How can a small protein cover an oily surface while also satisfying the charged groups beside it? The site here, on a thioesterase domain-containing protein from an unclassified Chloroflexota bacterium, combines strands bearing leucine, methionine and tyrosine with an arginine-containing loop. All structures and binding outcomes below are computational estimates, and none has been measured.

Target sequence: MDTQAITTAVARFMSERDLFARHLGIELLELRPGYSRVGLRLAPYMVNGLGMPHGAVIFALADFAFAAAGNSHGKAAVALSMDIHFLHSPAPNTRLEGEAVEVRCGRRTALYRMTVTDAENNPVAELHGMAYRKDTHFLADSE

Starting minibinder: GTEGMSPEEAEAYHEEMDKIIDYLLEQAPGANPDSEPAKQGISQVDYMPAMADILDEVDTLEEAKAALDAWLEAQQ

Structure prediction before any mutation:
């Protein structure tokens, strides 16, 4: 299966199977080997007790980018470790974009850097994630 | 990977990798303040690349333990 066929299949699988991301309205905007870009429009309910955009939603957006980039080579990837630093609180109801970039790819592991930005390109959060790539092919046509 | 392995060989491979991963996560300073890396003041940020390096180079739990020990000695 060529690279574009793999990334198309991964994008479809994640859109169909990540029910949490779908429920939040997270969109996969771009997927290439080792790279993803995702989007989310903050909804009014996505606030913490102080009425600020919820850190968990920001994390969920970045996590979806991480998972997509981690799976982009065709083998299922699982998160071993993630960290997040919140840099700027975005305006309510703004659009956020997330990006995951593969920083290092080893024999079995890969390290990703994720960034979340708002509609004005302010840095909202920065993350790193380490993934272990399972030796299990991502696709099954008949599930 | 497991390409060219029998089903029994692939299962043993995955079981061993799971043991290695569990060991290295248990040693993480962020997860275990009593671990040797934590006692030496190793940060989670510095541990993470070392864990990835070890996962990429070893094939047994015994090798993983030895690799972590060697890495810790080098950090002094």
């Amino acid at each position: 299966m060529d690279t574009q066929a793999i990334t198309t299949a991964v994008a479809r699988f994640m859109s169909e199977r990540d029910l949490f991301a779908r429920h939040l309205g997270i969109e996969l905007l771009e997927l290439r080997p080792g790279y993803s870009r995702v989007g989310l429009r903050l909804a009014p309910y996505m606030v913490n007790g102080l009425g600020m955009p919820h850190g968990a939603v920001i994390f969920a957006l970045a996590d979806f980018a991480f998972a997509a980039a981690g799976n982009s080579h065709g083998k299922a990837a699982v998160a071993l470790s993630m960290d997040i630093h919140f840099l700027h609180s975005p305006a309510p109801n703004t659009r956020l974009e997330g990006e995951a970039v593969e920083v290092r790819c080893g024999r079995r592991t890969a390290l990703y850097r994720m960034t979340v930005t708002d509609a004005e390109n302010n840095p909202v959060a920065e993350l790193h994630g380490m993934a272990y790539r399972k030796d299990t092919h991502f696709l099954a046509d008949s599930e | 990977g497991t390409e060219g392995m029998s089903p029994e060989e692939a299962e043993a491979y995955h079981e061993e990798m799971d043991k290695i991963i569990d060991y290295l996560l248990e040693q993480a300073p962020g997860a275990n303040p009593d671990s040797e890396p934590a006692k030496q003041g190793i940060s989670q940020v510095d541990y993470m690349p070392a864990m990835a390096d070890i996962l990429d180079e070893v094939d047994t739990l015994e090798e993983a333990k030895a690799a972590l020990d060697a890495w810790l000695e080098a950090q002094q």

The binder meets the site mainly through helices 1 and 3. Its residues run up to 76, and every residue named from 80 upward is the target's. Each variant is made from, and compared with, the baseline: the best design so far.

Problem: What does D53Q, in helix 3, do to binding?

Solution: Predicted affinity is about unchanged. D53 forms a salt bridge with the target's R104, whereas neutral Q53 has no lasting partner. The binder's A52 settles against T109 and M130, perhaps compensating, while M48 leaves G129. The baseline stays.

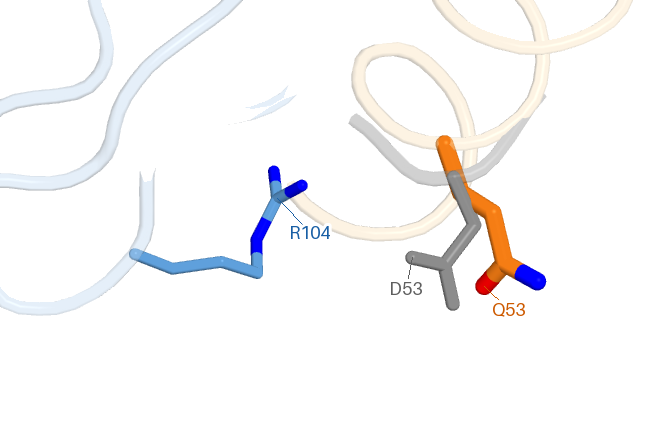
D53Q beside the target's R104, with the old side chain gray, the new one orange and target residues blue. Only one of the repeated predictions is pictured each time, with dashes for its possible hydrogen bonds; a bond that most other predictions lack is treated as absent in the text.

Problem: How do Y13M in helix 1 and L55K in helix 3 fare together?

Solution: The variant is predicted to bind far worse and has no reliable pose. Y13 hydrogen-bonds to and rests against the target's R108, while L55 lies on T109. Methionine lacks tyrosine's hydroxyl, and lysine puts charge into a packing position. Either could be responsible.

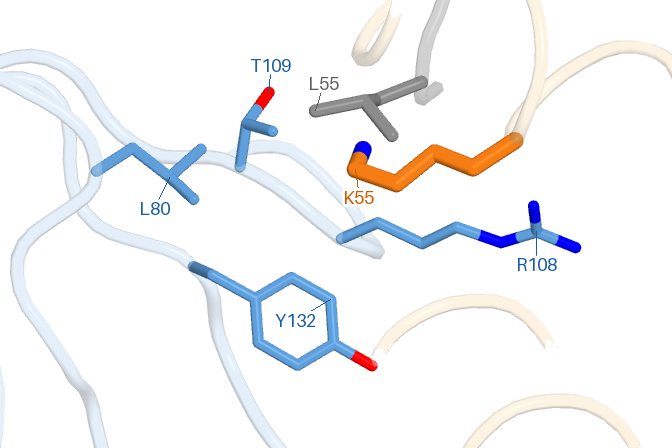
L55K with the target's L80, R108, T109 and Y132.

Problem: What follows from I21A in helix 1 with A52S in helix 3?

Solution: Computed binding drops sharply, and the binder cannot be placed with confidence. In the baseline, I21 presses on the target's Y132, while A52 only grazes R104, T109 and M130. Alanine may be too short to reach Y132, but the edits are not separated here.

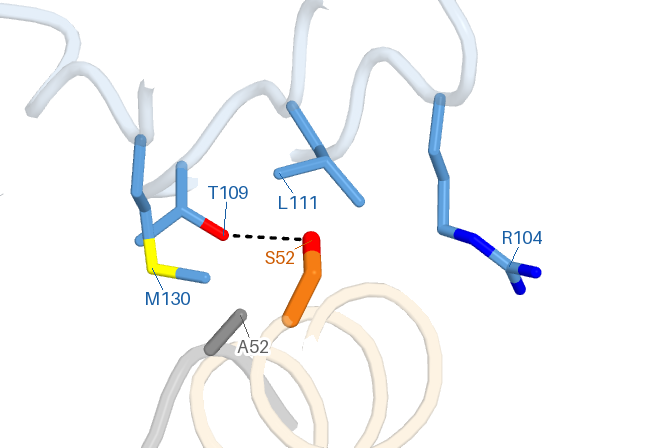
A52S with the target's R104, T109, L111 and M130.

Problem: What happens with L25F in helix 1 and D56A in helix 3?

Solution: Computed binding stays roughly level, although the pose changes. D56 hydrogen-bonds to the target's backbone at R107, R108 and T109; A56 instead bonds to R104 through its own backbone. L25 only brushes L80, whereas F25 lies on M130. A different arrangement apparently offsets the lost bonds, and the baseline stays.

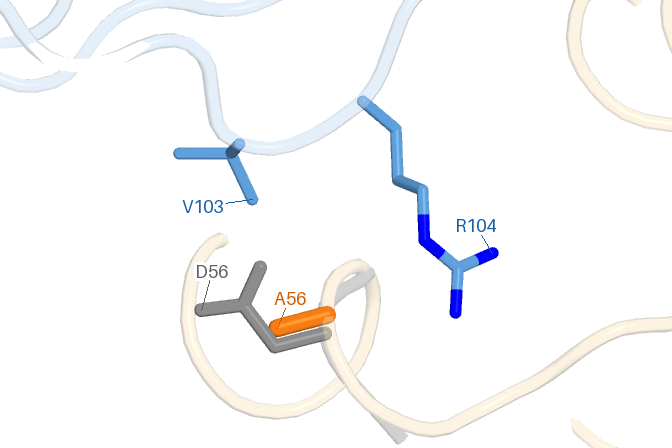
D56A near the target's V103 and R104, with the old binder laid onto the new pose.

Problem: What if I21A is paired with A52H?

Solution: The pair is predicted to destabilize the complex greatly, leaving no dependable pose. Histidine adds bulk where alanine only skims the target. The edit shared with the earlier I21A variant casts suspicion on losing isoleucine's contact with Y132, without proving it.

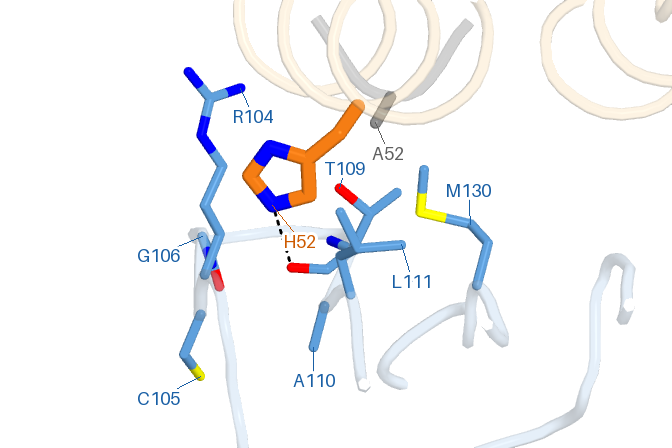
A52H with the target's R104, C105, G106, T109, A110, L111 and M130.

Problem: How does A52Y fare with V58Q, in the loop after helix 3?

Solution: Predicted affinity falls, and the placement is uncertain. V58 bonds to the target's R108 through its backbone, which glutamine could also do. Tyrosine may crowd the space around position 52, though neither edit is isolated.

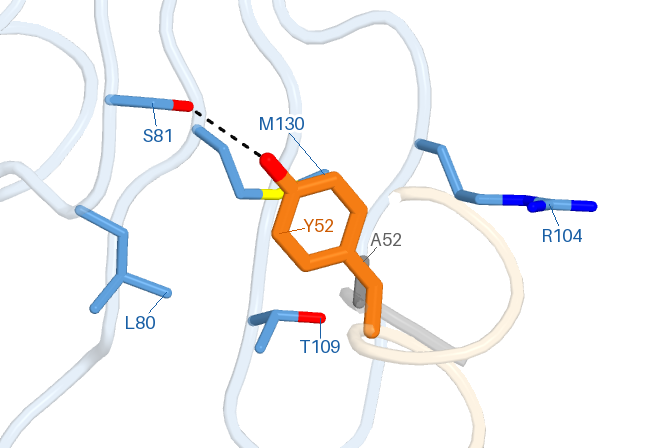
A52Y with the target's L80, S81, R104, T109 and M130.

Problem: What do A52S and D56E, both in helix 3, do together?

Solution: The variant is predicted to bind better and becomes the baseline. Unlike alanine, S52 hydrogen-bonds to the target's R104 and T109, and it also touches L111. The longer E56 keeps aspartate's hydrogen bonds and adds packing against R108. The binder's D59 loses its salt bridge to R107. Both edits plausibly help, but the credit cannot be divided.

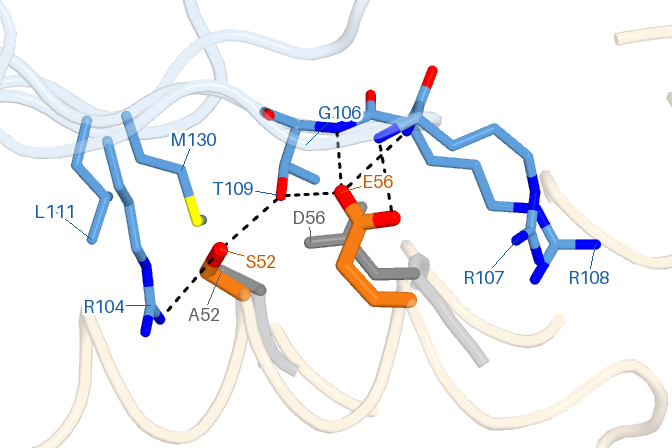
D56E and A52S with the target's R104, G106, R107, R108, T109, L111 and M130.

Problem: What results from E3D, in the N-terminal loop, and Q44R, in helix 3?

Solution: Computed binding goes down. E3 has no steady partner, but D3 sits near the target's D135, where like charges may repel. R44 keeps glutamine's hydrogen bond to S81. The binder's M48 slips off H128 and G129, and new contacts from T2 to D135 and M17 to Y132 apparently do not compensate.

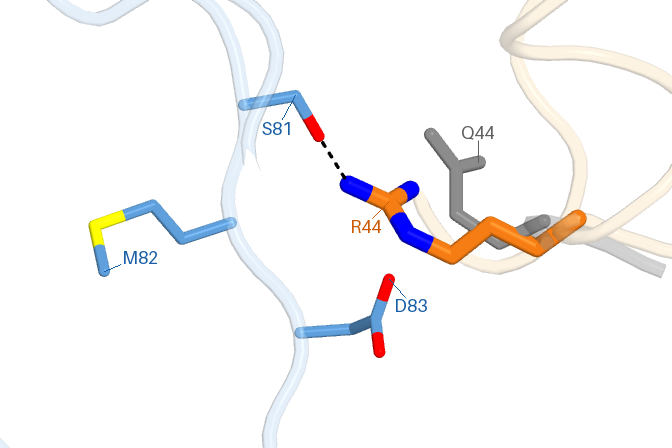
Q44R with the target's S81, M82 and D83.

Problem: How does M51R, in helix 3, affect the complex?

Solution: It is predicted to destabilize it severely, and no trustworthy pose emerges. M51 lies against the target's M130. Arginine's charged tip is probably costly to bury on that nonpolar surface.

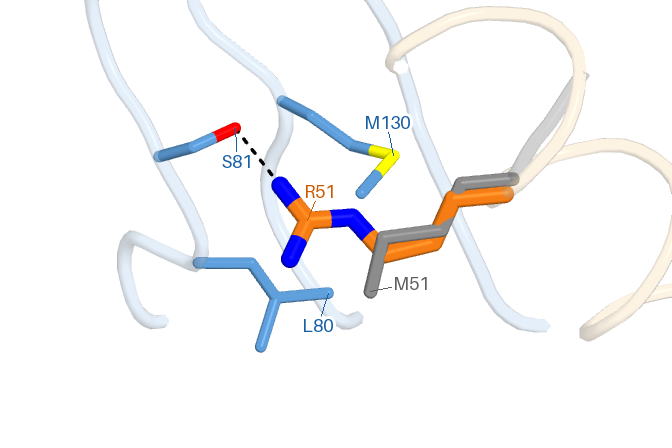
M51R with the target's L80, S81 and M130.

Problem: What about I21Y in helix 1 with P49A in helix 3?

Solution: The variant is predicted to bind much more weakly, with its position unresolved. In the baseline, I21 contacts the target's Y132 and P49 contacts L111. Tyrosine may be too large for its space, and alanine offers less surface than proline; this pair cannot show which matters.

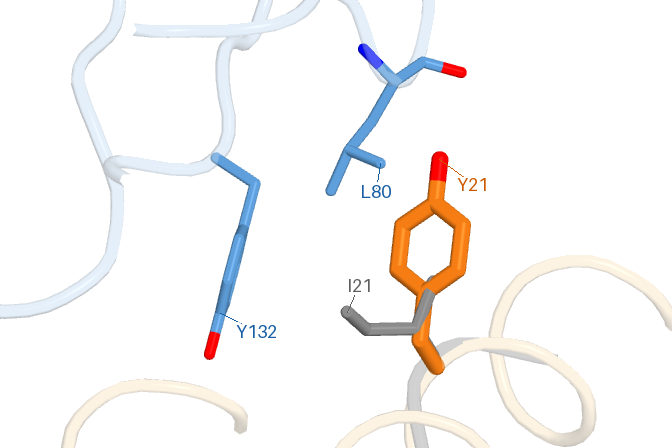
I21Y near the target's L80 and Y132, with the variant laid onto the earlier design's pose.

Problem: What does I21L do alone?

Solution: Predicted affinity falls steeply, again without a convincing pose. Leucine matches isoleucine in size and greasiness but branches farther from the backbone. Together with the alanine and tyrosine variants, this suggests that shape matters, either against the target's Y132 or within the binder's own fold.

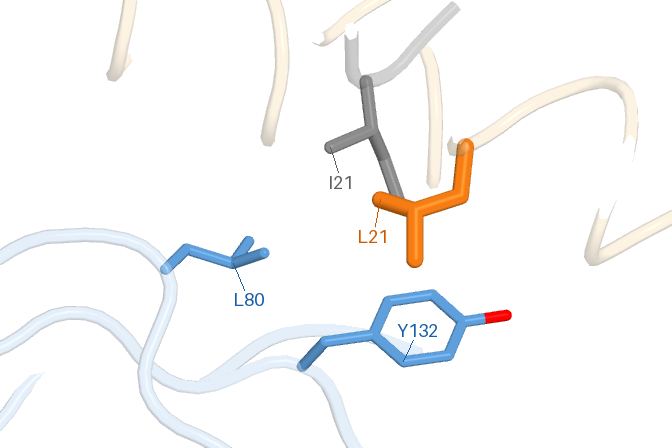
I21L with the target's L80 and Y132.

Problem: How do Y13V and V58I fare together?

Solution: Computed binding goes far down, and no pose is secure. Both original residues hold the target's R108. Isoleucine could retain the backbone bond at 58, whereas valine at 13 lacks both ring and hydroxyl. That makes Y13V the likelier cause, though it is not isolated.

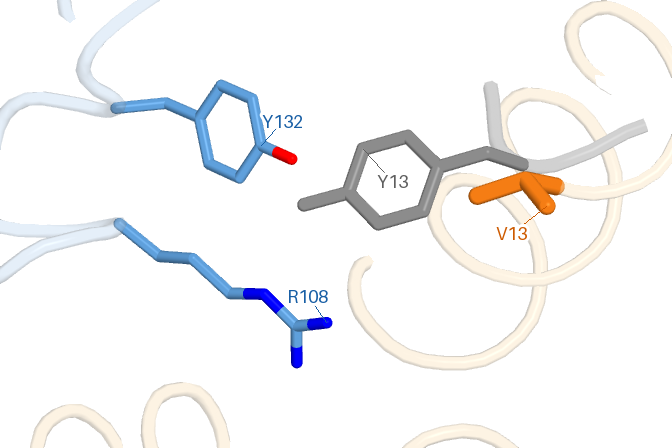
Y13V with the target's R108 and Y132.

Problem: What is the effect of Y13D?

Solution: The variant is predicted to bind worse. Y13 both packs against and hydrogen-bonds to the target's R108, while D13 makes no persistent target contact. Opposite charge seems no substitute for tyrosine's reach and flat ring.

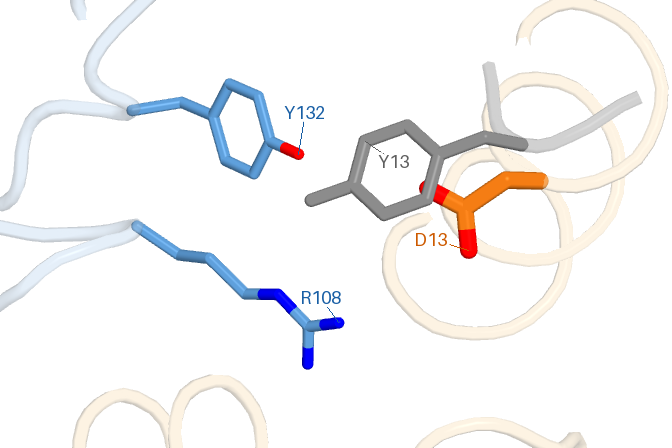
Y13D with the target's R108 and Y132.

Problem: What does L55M, in helix 3, change?

Solution: It is predicted to stabilize the complex and is carried into the baseline. M55 keeps leucine's contact with the target's T109 and its backbone bond to R108, and also reaches L80 and Y132. The binder's M48 gains contact with M82. A longer, flexible, nonpolar side chain seems to fill this patch more completely.

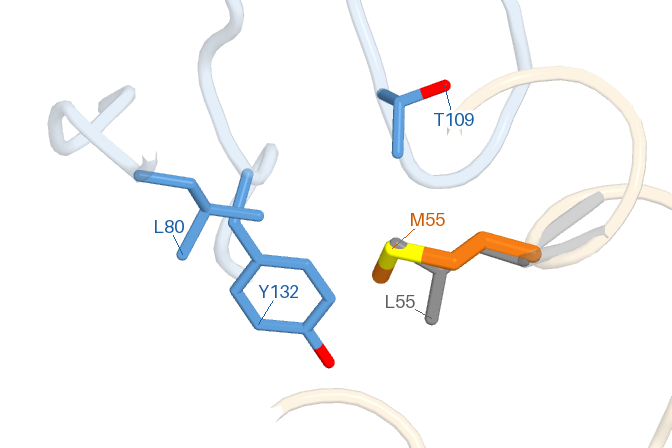
L55M with the target's L80, T109 and Y132.

Problem: What comes of combining P49A with V58W?

Solution: Predicted affinity rises, and both edits join the baseline. P49 packs against the target's L111 and makes a backbone hydrogen bond to R104, while A49 only skims them. W58 keeps valine's backbone bond to R108. These contacts do not explain the gain. The result does suggest that I21Y was the main liability in the earlier P49A variant.

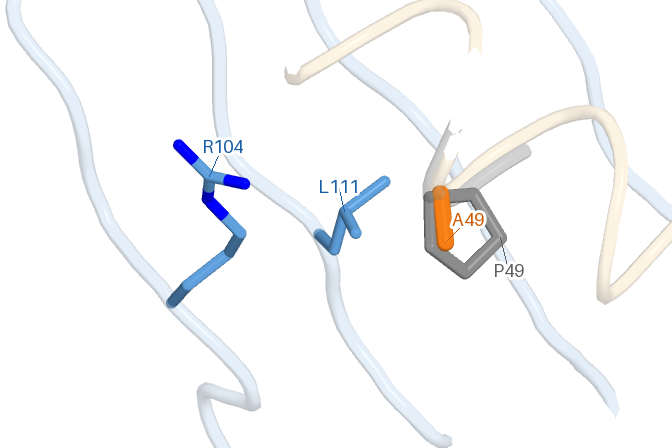
P49A with the target's R104 and L111.

Problem: What happens when M55L and E56D restore the starting residues?

Solution: The variant is predicted to bind far more weakly. L55 no longer reaches the target's L80 or Y132. D56 keeps the hydrogen bonds but packs on T109 instead of R108. The binder also loses contacts from Q44 to S81, V45 to H128 and M48 to M82, while gaining S52 against M130 and the D59 salt bridge to R107.

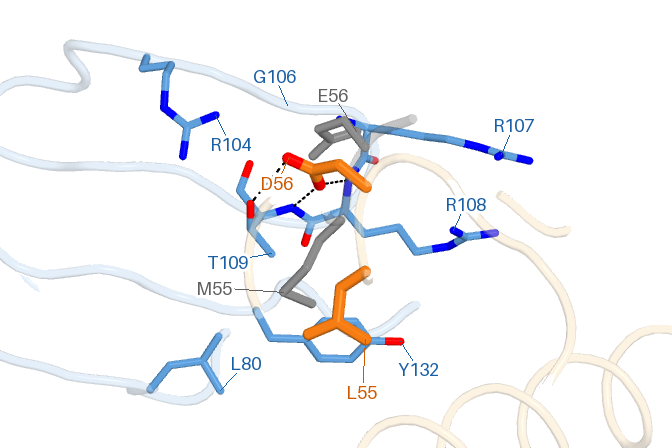
E56D and M55L with the target's L80, R104, G106, R107, R108, T109 and Y132.

Problem: What does M55L do alone?

Solution: Computed binding goes down. Leucine retains T109 and the backbone bond to R108 but gives up the target's L80 and Y132. The loss is smaller than with E56D added, which suggests that glutamate at 56 contributes too.

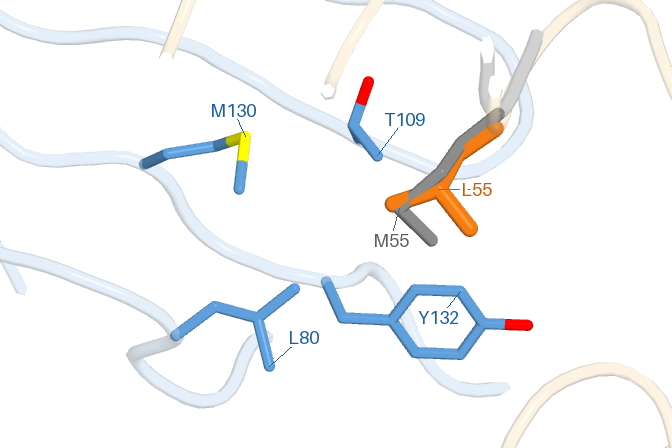
M55L with the target's L80, T109, M130 and Y132.

The best design carries P49A, A52S, L55M, D56E and V58W. It is predicted to bind far better than the start, with a confidently modelled interface.

Final sequence: GTEGMSPEEAEAYHEEMDKIIDYLLEQAPGANPDSEPAKQGISQVDYMAAMSDIMEEWDTLEEAKAALDAWLEAQQ

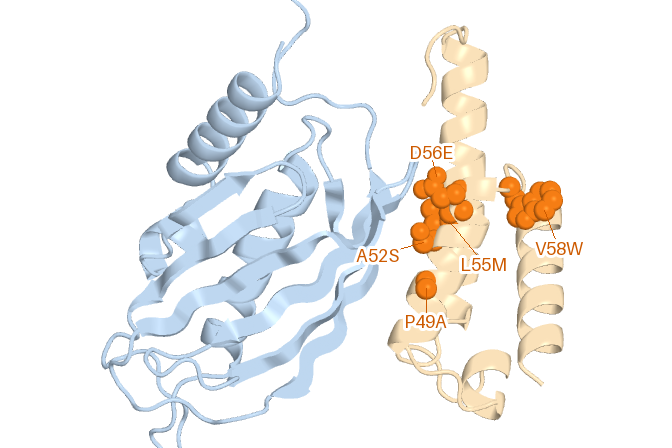
The final complex, with the target pale blue, the binder pale orange and side chains that differ from the start as orange spheres.

The predictions favor nonpolar cover for the target's strands. The binder's I21 and M55 lie on L80 and Y132, M51 lies on M130, and M48 spans S81, M82 and H128 through M130. Position 21 appears to need isoleucine's particular shape, and position 55 methionine's reach.

At the target's loop, they favor hydrogen bonds combined with packing. The binder's E56 bonds to the backbone from R107 to T109, and the small, polar S52 bonds to T109. Y13, M17, D59 and the backbones of M55 and W58 gather around R108. The salt bridge from D53 to R104 appears dispensable, at least in the starting design.

The predictions argue against replacing I21 or Y13 and against charge at 51. More tentatively, because these edits came in pairs, they also disfavor lysine at 55, bulky rings at 52 and an acidic side chain close to the target's D135.